# Side-chain changes in a nanobody designed against dUTPase

The target was deoxyuridine 5'-triphosphate nucleotidohydrolase (dUTPase) from saccharomyceta.

Target sequence: MSAAPESNNTTVSSPPAKRVKTAAAMEPIPLQVKKLSDKGRLPTRGSAFAAGYDIYAAHDTTIPARGKALVDTDISLAVPEGTYGRIAPRSGLASKHFIDTGAGVIDADYRGQVKVLLFNHAENDFEIKEGDRVAQLVLERIYTPEVVEVQELQESVRGAGGFGSTG

Starting nanobody, numbered sequentially along the chain: QVQLVESGGGLVQAGGSLRLSCVVSGSVSRVIAMGWYRQAPGKQRELVAAILGNGRTLYVDSVKGRFTISKDNAKKTVYLQMNSLKPEDTADYFCNLVGQGGEDLDVWGQGTQVTVSS

The predicted pose of the binder on its target:
Amino acid sequence: MSAAPESNNTTVSSPPAKRVKTAAAMEPIPLQVKKLSDKGRLPTRGSAFAAGYDIYAAHDTTIPARGKALVDTDISLAVPEGTYGRIAPRSGLASKHFIDTGAGVIDADYRGQVKVLLFNHAENDFEIKEGDRVAQLVLERIYTPEVVEVQELQESVRGAGGFGSTG
Amino acid sequence: QVQLVESGGGLVQAGGSLRLSCVVSGSVSRVIAMGWYRQAPGKQRELVAAILGNGRTLYVDSVKGRFTISKDNAKKTVYLQMNSLKPEDTADYFCNLVGQGGEDLDVWGQGTQVTVSS
Repeated sequence: MSAAPESNNTTVSSPPAKRVKTAAAMEPIPLQVKKLSDKGRLPTRGSAFAAGYDIYAAHDTTIPARGKALVDTDISLAVPEGTYGRIAPRSGLASKHFIDTGAGVIDADYRGQVKVLLFNHAENDFEIKEGDRVAQLVLERIYTPEVVEVQELQESVRGAGGFGSTG
Repeated sequence: QVQLVESGGGLVQAGGSLRLSCVVSGSVSRVIAMGWYRQAPGKQRELVAAILGNGRTLYVDSVKGRFTISKDNAKKTVYLQMNSLKPEDTADYFCNLVGQGGEDLDVWGQGTQVTVSS
């Protein structure tokens, strides 16, 4: 005795149409963060319109007078594809304490600890405390098309006329 | 694994010039900064000049206009051109590299002595 398959004639459905995702329809890739210790803190934005995420020191760190230090964050990031992460200064550190930030770039495939290089231009040691904001992370969209060699370039309105002494 | 080898130090009269070189051996996935630091007897090591990964340069005020930091990526070398040397520039000069990644983040050379006689 075989069981007959049940069949219900419901509404006829069309096959799903192939769709080409547009930039507006693509799901946003989150900034994924892994804490590397209990002292790691998630990057945070100070407001809804903040361009960058605050990056926090995981440990007390002294930046020697007229010297430098690498500040641990005890986090690693997966920066969204199509972007890179830029480590940018916090204005309060620069303007009030003579602290420069080293230029840091976090490529989308970098998985090591995020560290913040700080230079202290003052004559006294500067103390970073665990939990202090030491930099901001700015995610910037990039466009990386294929490079194609050509023999000639089309002329433009500017042509070679914008060549300057600083160029 | 990353090593820095300095050269170019020596004895020079005030007003003279020296060019320090720092050759990088090994691989660093991304250099955040390279720089020169100096330490005079009885003093703390201090920044002299740095060149960041984006090309920006930093100088301590006492050397601005006299010293120039530069790099040659093909030779994996960082230079410090020191002009108009003064006795106050006498120190051990150390090359430093700060890289992105693992345990080779903050590497120092052994130093080269610069002595400026009056």

Every structure and binding outcome described here was predicted by computation rather than measured.

## CDR2 and the base of CDR3

The first variant combined Leu58Ile and Leu105Gln in the binder, and its predicted grip on the target was about as tight as before. In CDR2, Ile58 kept leucine's contact with target Phe119 but lost that with Asp100. In CDR3, Gln105 still lay against target Lys115 and added a hydrogen bond to it. Gains and losses may have balanced, and the starting design remained the incumbent, the best design so far.

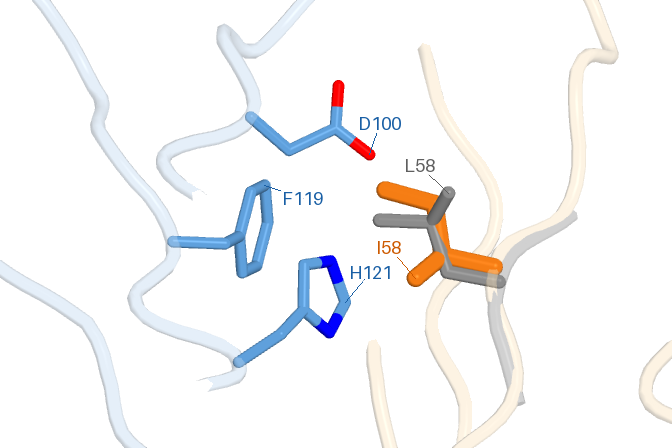
Leu58Ile beside target Asp100, Phe119 and His121, with the old side chain gray, the new one orange and target residues blue. Here and below, any dashes link polar atoms that lie close in one sampled model; some don't hold up in repeat predictions, and the text doesn't count them.

Together, Ala33Gly, Asn96Arg and Asp106Phe likely disfavored complex formation, and strongly so. No reliable pose emerged, but binder Asp106 had formed a salt bridge with target Lys68, which Asn96 also grazed. Removing the acid while adding a positive charge nearby plausibly made this patch inhospitable to the lysine.

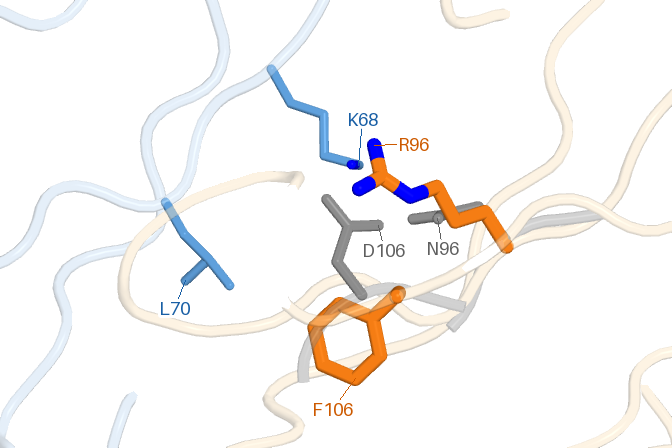
Asp106Phe and Asn96Arg near target Lys68 and Leu70, with the variant superimposed on the incumbent's pose.

## The loops facing target Leu117, Phe119 and Tyr110

Where Ile32Leu, Leu58Tyr and Val98Met were made, predicted affinity fell steeply. The binder could not be placed with confidence. In the incumbent, Ile32 and Val98 both met target Leu117, while Leu58 rested on target Phe119. The larger tyrosine and methionine may have crowded this hydrophobic surface.

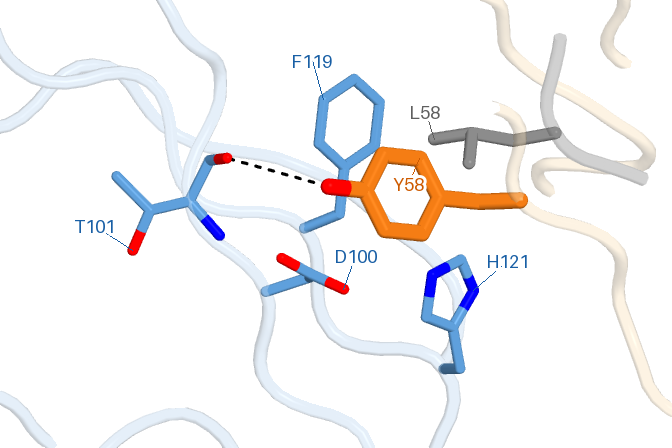
Leu58Tyr beside target Asp100, Thr101, Phe119 and His121.

Modelled with the target, the variant bearing Ile32Pro and Gly101Lys seemed a far weaker binder. Its pose was uncertain. Binder Ile32 had touched target Gly102 and Leu117, and the backbone of binder Gly101 had hydrogen-bonded to target Tyr110. Introducing proline and removing glycine both restrict a backbone, so either loop may have been distorted.

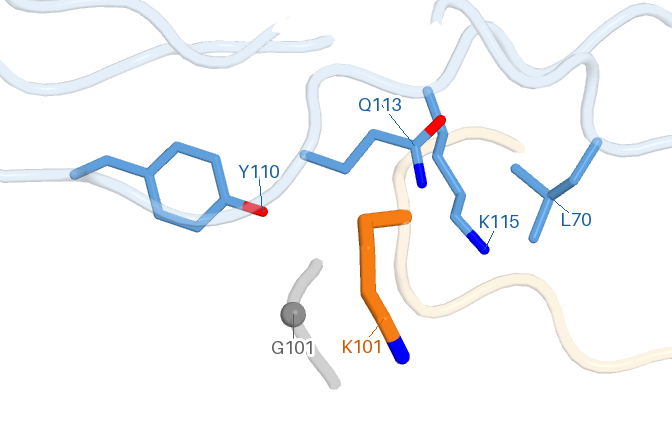
Gly101Lys near target Tyr110, Gln113 and Lys115, with the variant overlaid on the incumbent's pose.

Carrying Arg56Thr, Leu58Phe and Val98Gln, the modelled complex appeared much less stable than the incumbent's. No dependable structure was obtained. Threonine could not reproduce the salt bridge from Arg56 to target Asp100, and glutamine put a polar amide where Val98 had nestled among target Lys68, Leu70 and Leu117. Either could have contributed, as could the ring at 58.

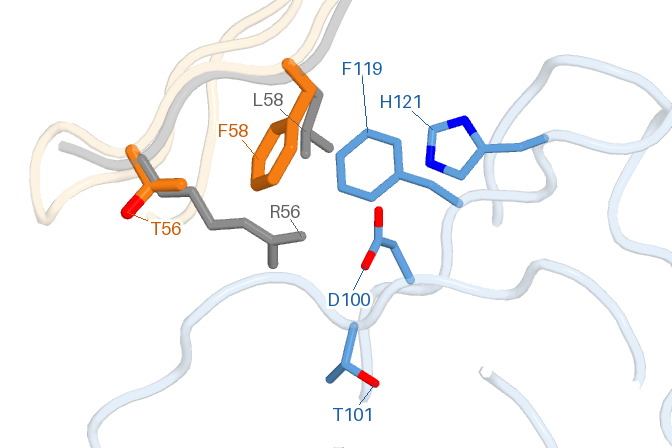
Leu58Phe and Arg56Thr near target Asp100 and Phe119, with the variant placed on the incumbent's pose.

With Ile32Leu, Arg56Lys and Leu105Met, the computed grip was essentially no tighter or looser. Leu32 retained contact with target Leu117 but not Gly102, and Lys56 preserved the salt bridge to target Asp100. Met105 left target Lys115 and only brushed Leu70, while binder Glu46 gained a salt bridge with target Arg66. Conserving charge and hydrophobic character was apparently tolerated, but the changes were not adopted.

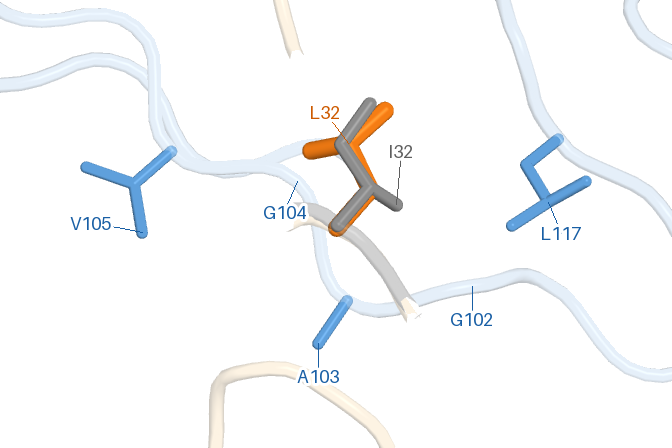
Ile32Leu beside target Gly102 to Val105 and Leu117.

The combination of Arg30Asn, Val98Ile and Leu105Trp was predicted to disfavor complex formation severely. The new contacts could not be established. Binder Arg30 had lain against target Val105 and paired with Asp107, a salt bridge unavailable to neutral asparagine. Added bulk at 98 and 105 was another possible cause.

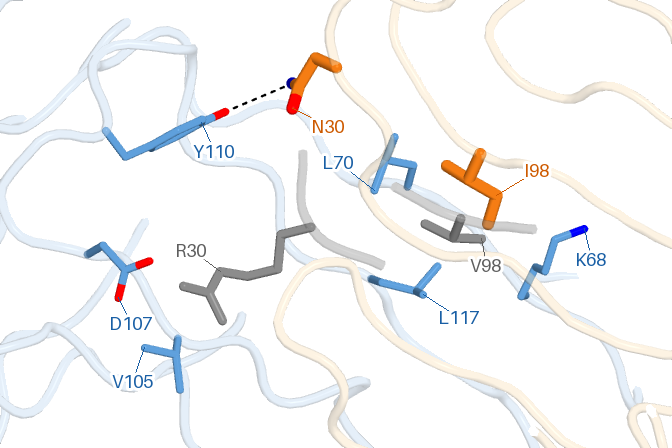
Val98Ile and Arg30Asn with target Leu70, Val105, Asp107 and Leu117.

Where Asn96Met and Leu105Ile were introduced, expected affinity dropped sharply, and no trustworthy pose was found. Binder Asn96 had only skimmed target Lys68, and Leu105 had leaned on target Lys115. These modest contacts did not explain so large a loss.

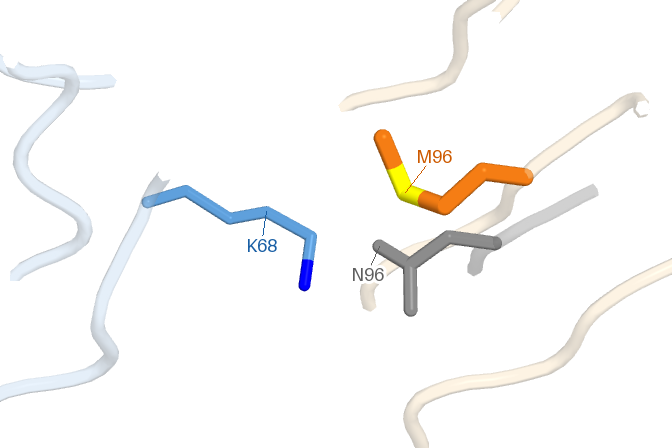
Asn96Met beside target Lys68.

## The tips of CDR2 and CDR3

The variant with Gly53Ser, Asn54Asp and Asp104Phe seemed a stronger binder in the model. Neither Gly53 nor Asp104 had engaged the target consistently. Ser53 now hydrogen-bonded to the backbone of target Ala103, Asp54 stayed against that alanine, and Phe104 settled among target Leu70, Tyr110, Val114 and Lys115. Binder Arg56 exchanged its salt bridge for a hydrogen bond to the backbone of target Thr101. Burial of the ring and the serine's bond were both plausible benefits, though neither was tested alone. This variant became the incumbent.

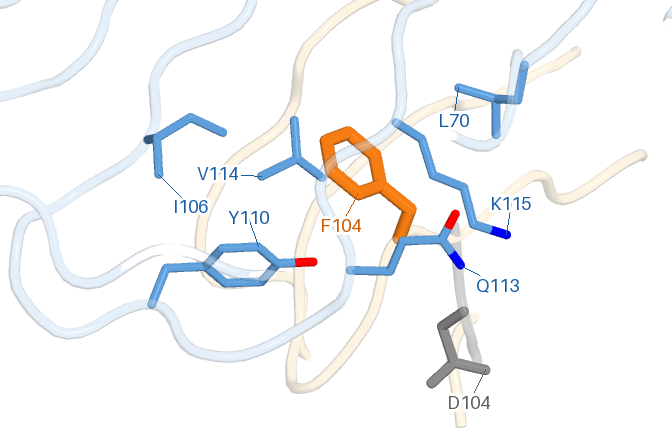
Asp104Phe among target Leu70, Tyr110, Val114 and Lys115, with the old binder superimposed on the new pose.

Carrying Ser53Pro and Arg56Ile, the predicted complex appeared far less stable than the new incumbent's. Neither replacement side chain can donate a hydrogen bond, and the bonds to the backbone of target Ala103 and Thr101 disappeared. Binder Asp54 also lost target Ala103, and Leu58 lost target His121, suggesting that CDR2 had loosened more widely.

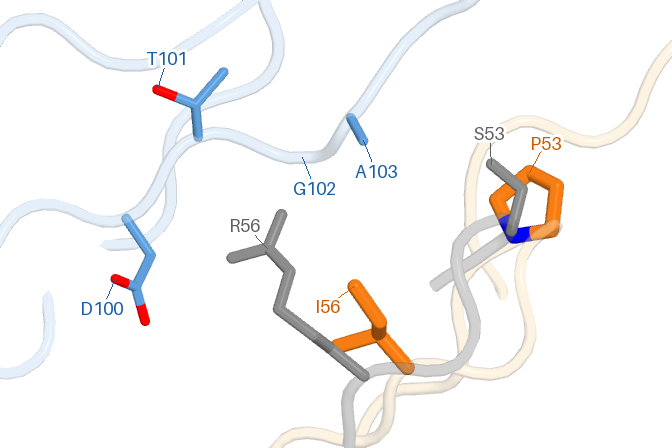
Arg56Ile and Ser53Pro along target Asp100 to Ala103.

The modelled grip of the Gly102Ala, Phe104Ser and Leu105Met variant was looser than the incumbent's. Ser104 still reached target Lys115 but gave up Leu70, Tyr110 and Val114. Ala102 lost glycine's faint contacts, and Met105, like the leucine it replaced, merely grazed target Leu70. Lost hydrophobic packing at 104 was the likeliest explanation.

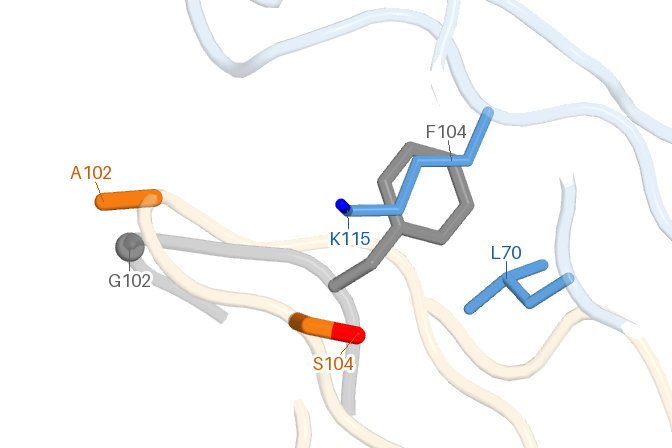
Phe104Ser and Gly102Ala with target Leu70 and Lys115, with the old binder overlaid on the new pose.

Leu58Glu with Glu103Phe likely weighed heavily against complex formation, and the prediction gave no settled pose. Binder Leu58 had rested on target Phe119 and His121, whereas Glu103 scarcely met target Tyr110. Glutamate at 58 may have sacrificed nonpolar contact and repelled nearby target Asp100, although an effect of Phe103 could not be excluded.

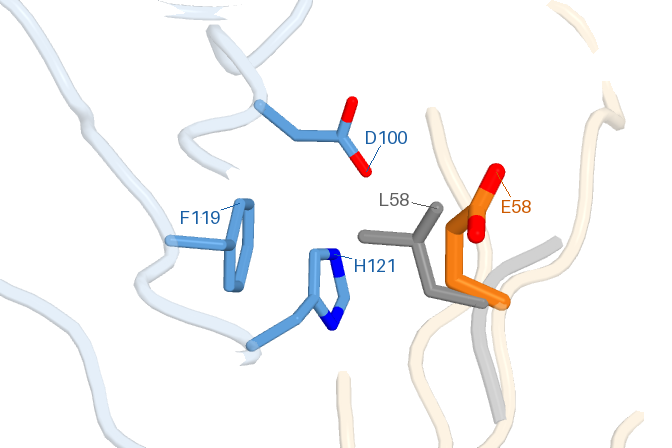
Leu58Glu near target Asp100, Phe119 and His121, with the variant placed on the incumbent's pose.

Where Arg56Ser and Phe104Leu were made, computed affinity declined greatly. The binding geometry was unresolved. Serine was probably too short to replace the bond from Arg56 to the backbone of target Thr101. Leucine kept position 104 hydrophobic, but its fit against target Leu70 and Tyr110 could not be judged.

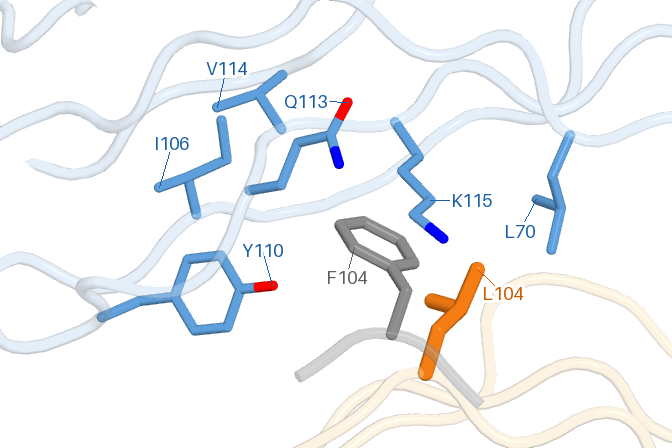
Phe104Leu among target Leu70, Ile106, Tyr110 and Lys115.

Modelled in complex, the Leu52Phe and Leu58Lys variant was seemingly a much weaker binder. Phe52 kept target Phe119 and added Gly102, while Lys58 traded target Phe119 and His121 for a salt bridge with Asp100. Binder Ser53 and Asp54, however, both parted from target Ala103. The new interactions may have come at the cost of displacing the CDR2 tip.

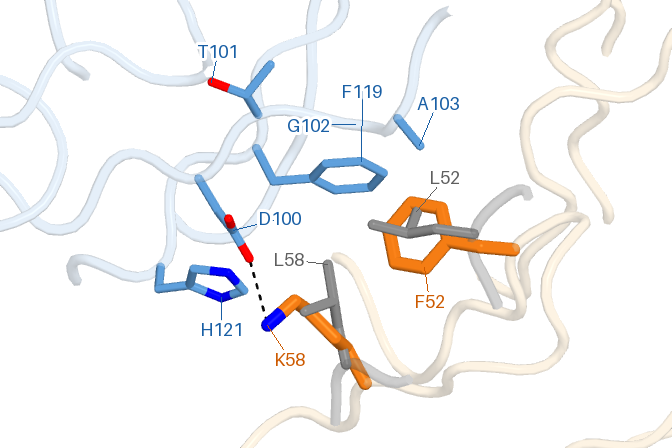
Leu52Phe and Leu58Lys with target Asp100, Gly102, Ala103 and Phe119.

## CDR1 and CDR3 along the target loop from Val105 to Tyr110

Carrying Gly102Ala and Phe104Ile, the computed complex appeared more stable than the incumbent's. Ile104 held target Leu70, Tyr110 and Lys115 but not Val114, and Ala102, like glycine, only brushed target Tyr110 and Gly112. Binder Asn96 lost its packing against target Lys68. The contacts did not account for the gain, although alanine might have stiffened the loop. Both changes were carried forward.

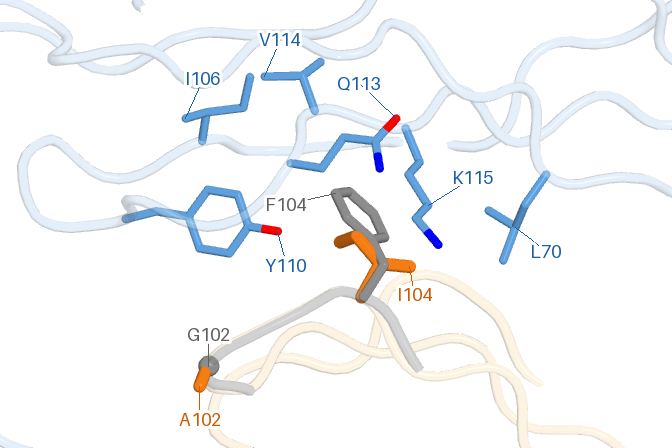
Phe104Ile and Gly102Ala with target Leu70, Tyr110, Val114 and Lys115.

With Arg30His and Ala33Phe, the predicted grip was far looser. His30 replaced the salt bridge to target Asp107 with a hydrogen bond. Phe33 pressed on target Lys68, Leu117 and Phe119, where alanine had made only glancing contact. Meanwhile, framework Glu46 and Leu47 lost target Arg66, and binder Ala50 lost target Phe119, as though the ring had wedged the surfaces apart.

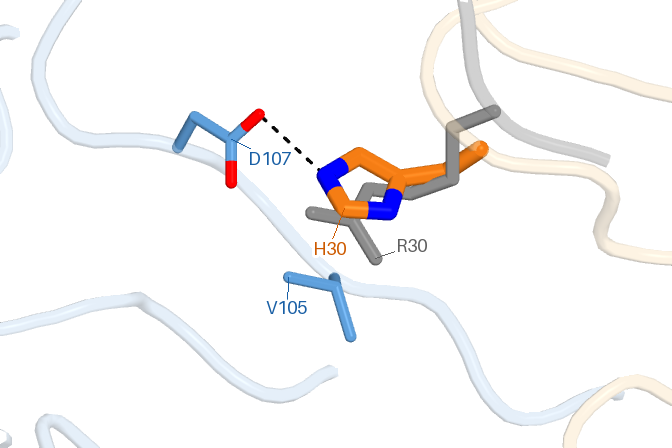
Arg30His beside target Val105 and Asp107.

Gln100Tyr together with Ile104Phe likely favored complex formation, according to the model. Tyr100 kept glutamine's hydrogen bond to the backbone of target Val105 and its contact with Tyr110. It also lay against target Val105 and Ile106 and hydrogen-bonded to both the backbone and side chain of Asp107. Phe104 retained isoleucine's partners, added target Ile106 and Val114, and bonded through its backbone to target Tyr110. The two rings may have filled this region jointly, and both changes were kept.

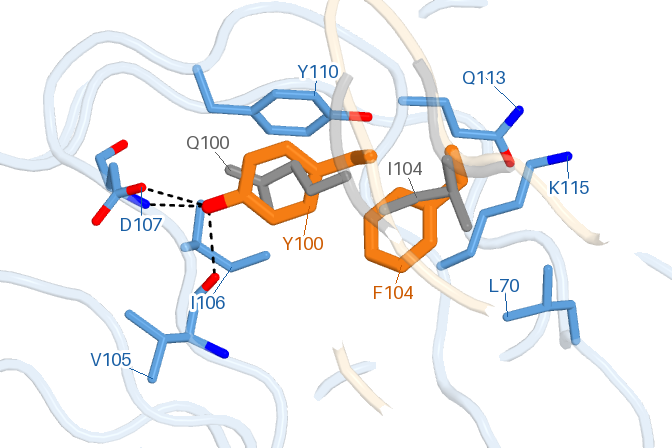
Ile104Phe and Gln100Tyr with target Leu70, Val105, Ile106, Asp107 and Tyr110.

## The whole interface

That variant was the best overall and was predicted to bind far better than the starting design. It carried Gly53Ser, Asn54Asp, Gln100Tyr, Gly102Ala and Asp104Phe.

Final sequence: QVQLVESGGGLVQAGGSLRLSCVVSGSVSRVIAMGWYRQAPGKQRELVAAILSDGRTLYVDSVKGRFTISKDNAKKTVYLQMNSLKPEDTADYFCNLVGYGAEFLDVWGQGTQVTVSS

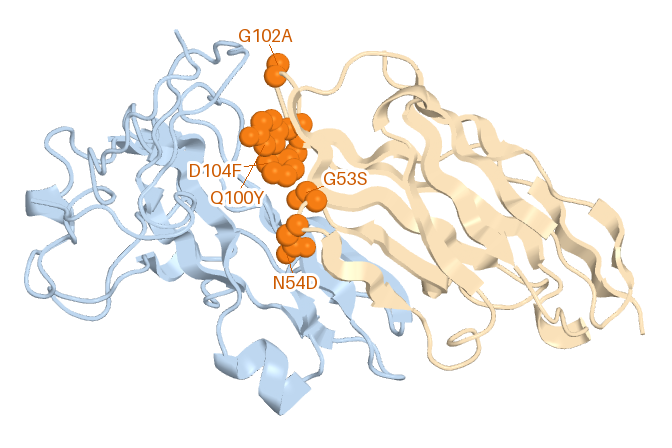
The final complex, with the target pale blue, the binder pale orange and side chains that differ from the start as orange spheres.

In CDR3, the predictions favored a substantial hydrophobic side chain at binder position 104, facing target Leu70 and Tyr110. Isoleucine and phenylalanine both appeared in improved designs, and the best paired phenylalanine with Tyr100 and Ala102. In CDR2, they favored a small hydrogen-bonding residue at 53 for target Ala103, a long basic residue at 56 near target Asp100 and Thr101, and aliphatic residues at 52 and 58 over target Phe119.

The favored designs also retained binder Arg30 opposite target Asp107, binder Asp106 opposite target Lys68, and compact Val98 against target Leu70 and Leu117. In the framework, Tyr37 and Trp108 lay against target Lys68, while Glu46 and the Leu47 backbone held target Arg66.

The predictions disfavored variants that removed the charge at binder positions 30, 56 or 106, enlarged 33, 52, 96 or 98, placed an aromatic or charged residue at 58, put proline at 32 or 53, or reduced 104 to serine. Because every variant combined changes, these preferences for individual positions remained inferences.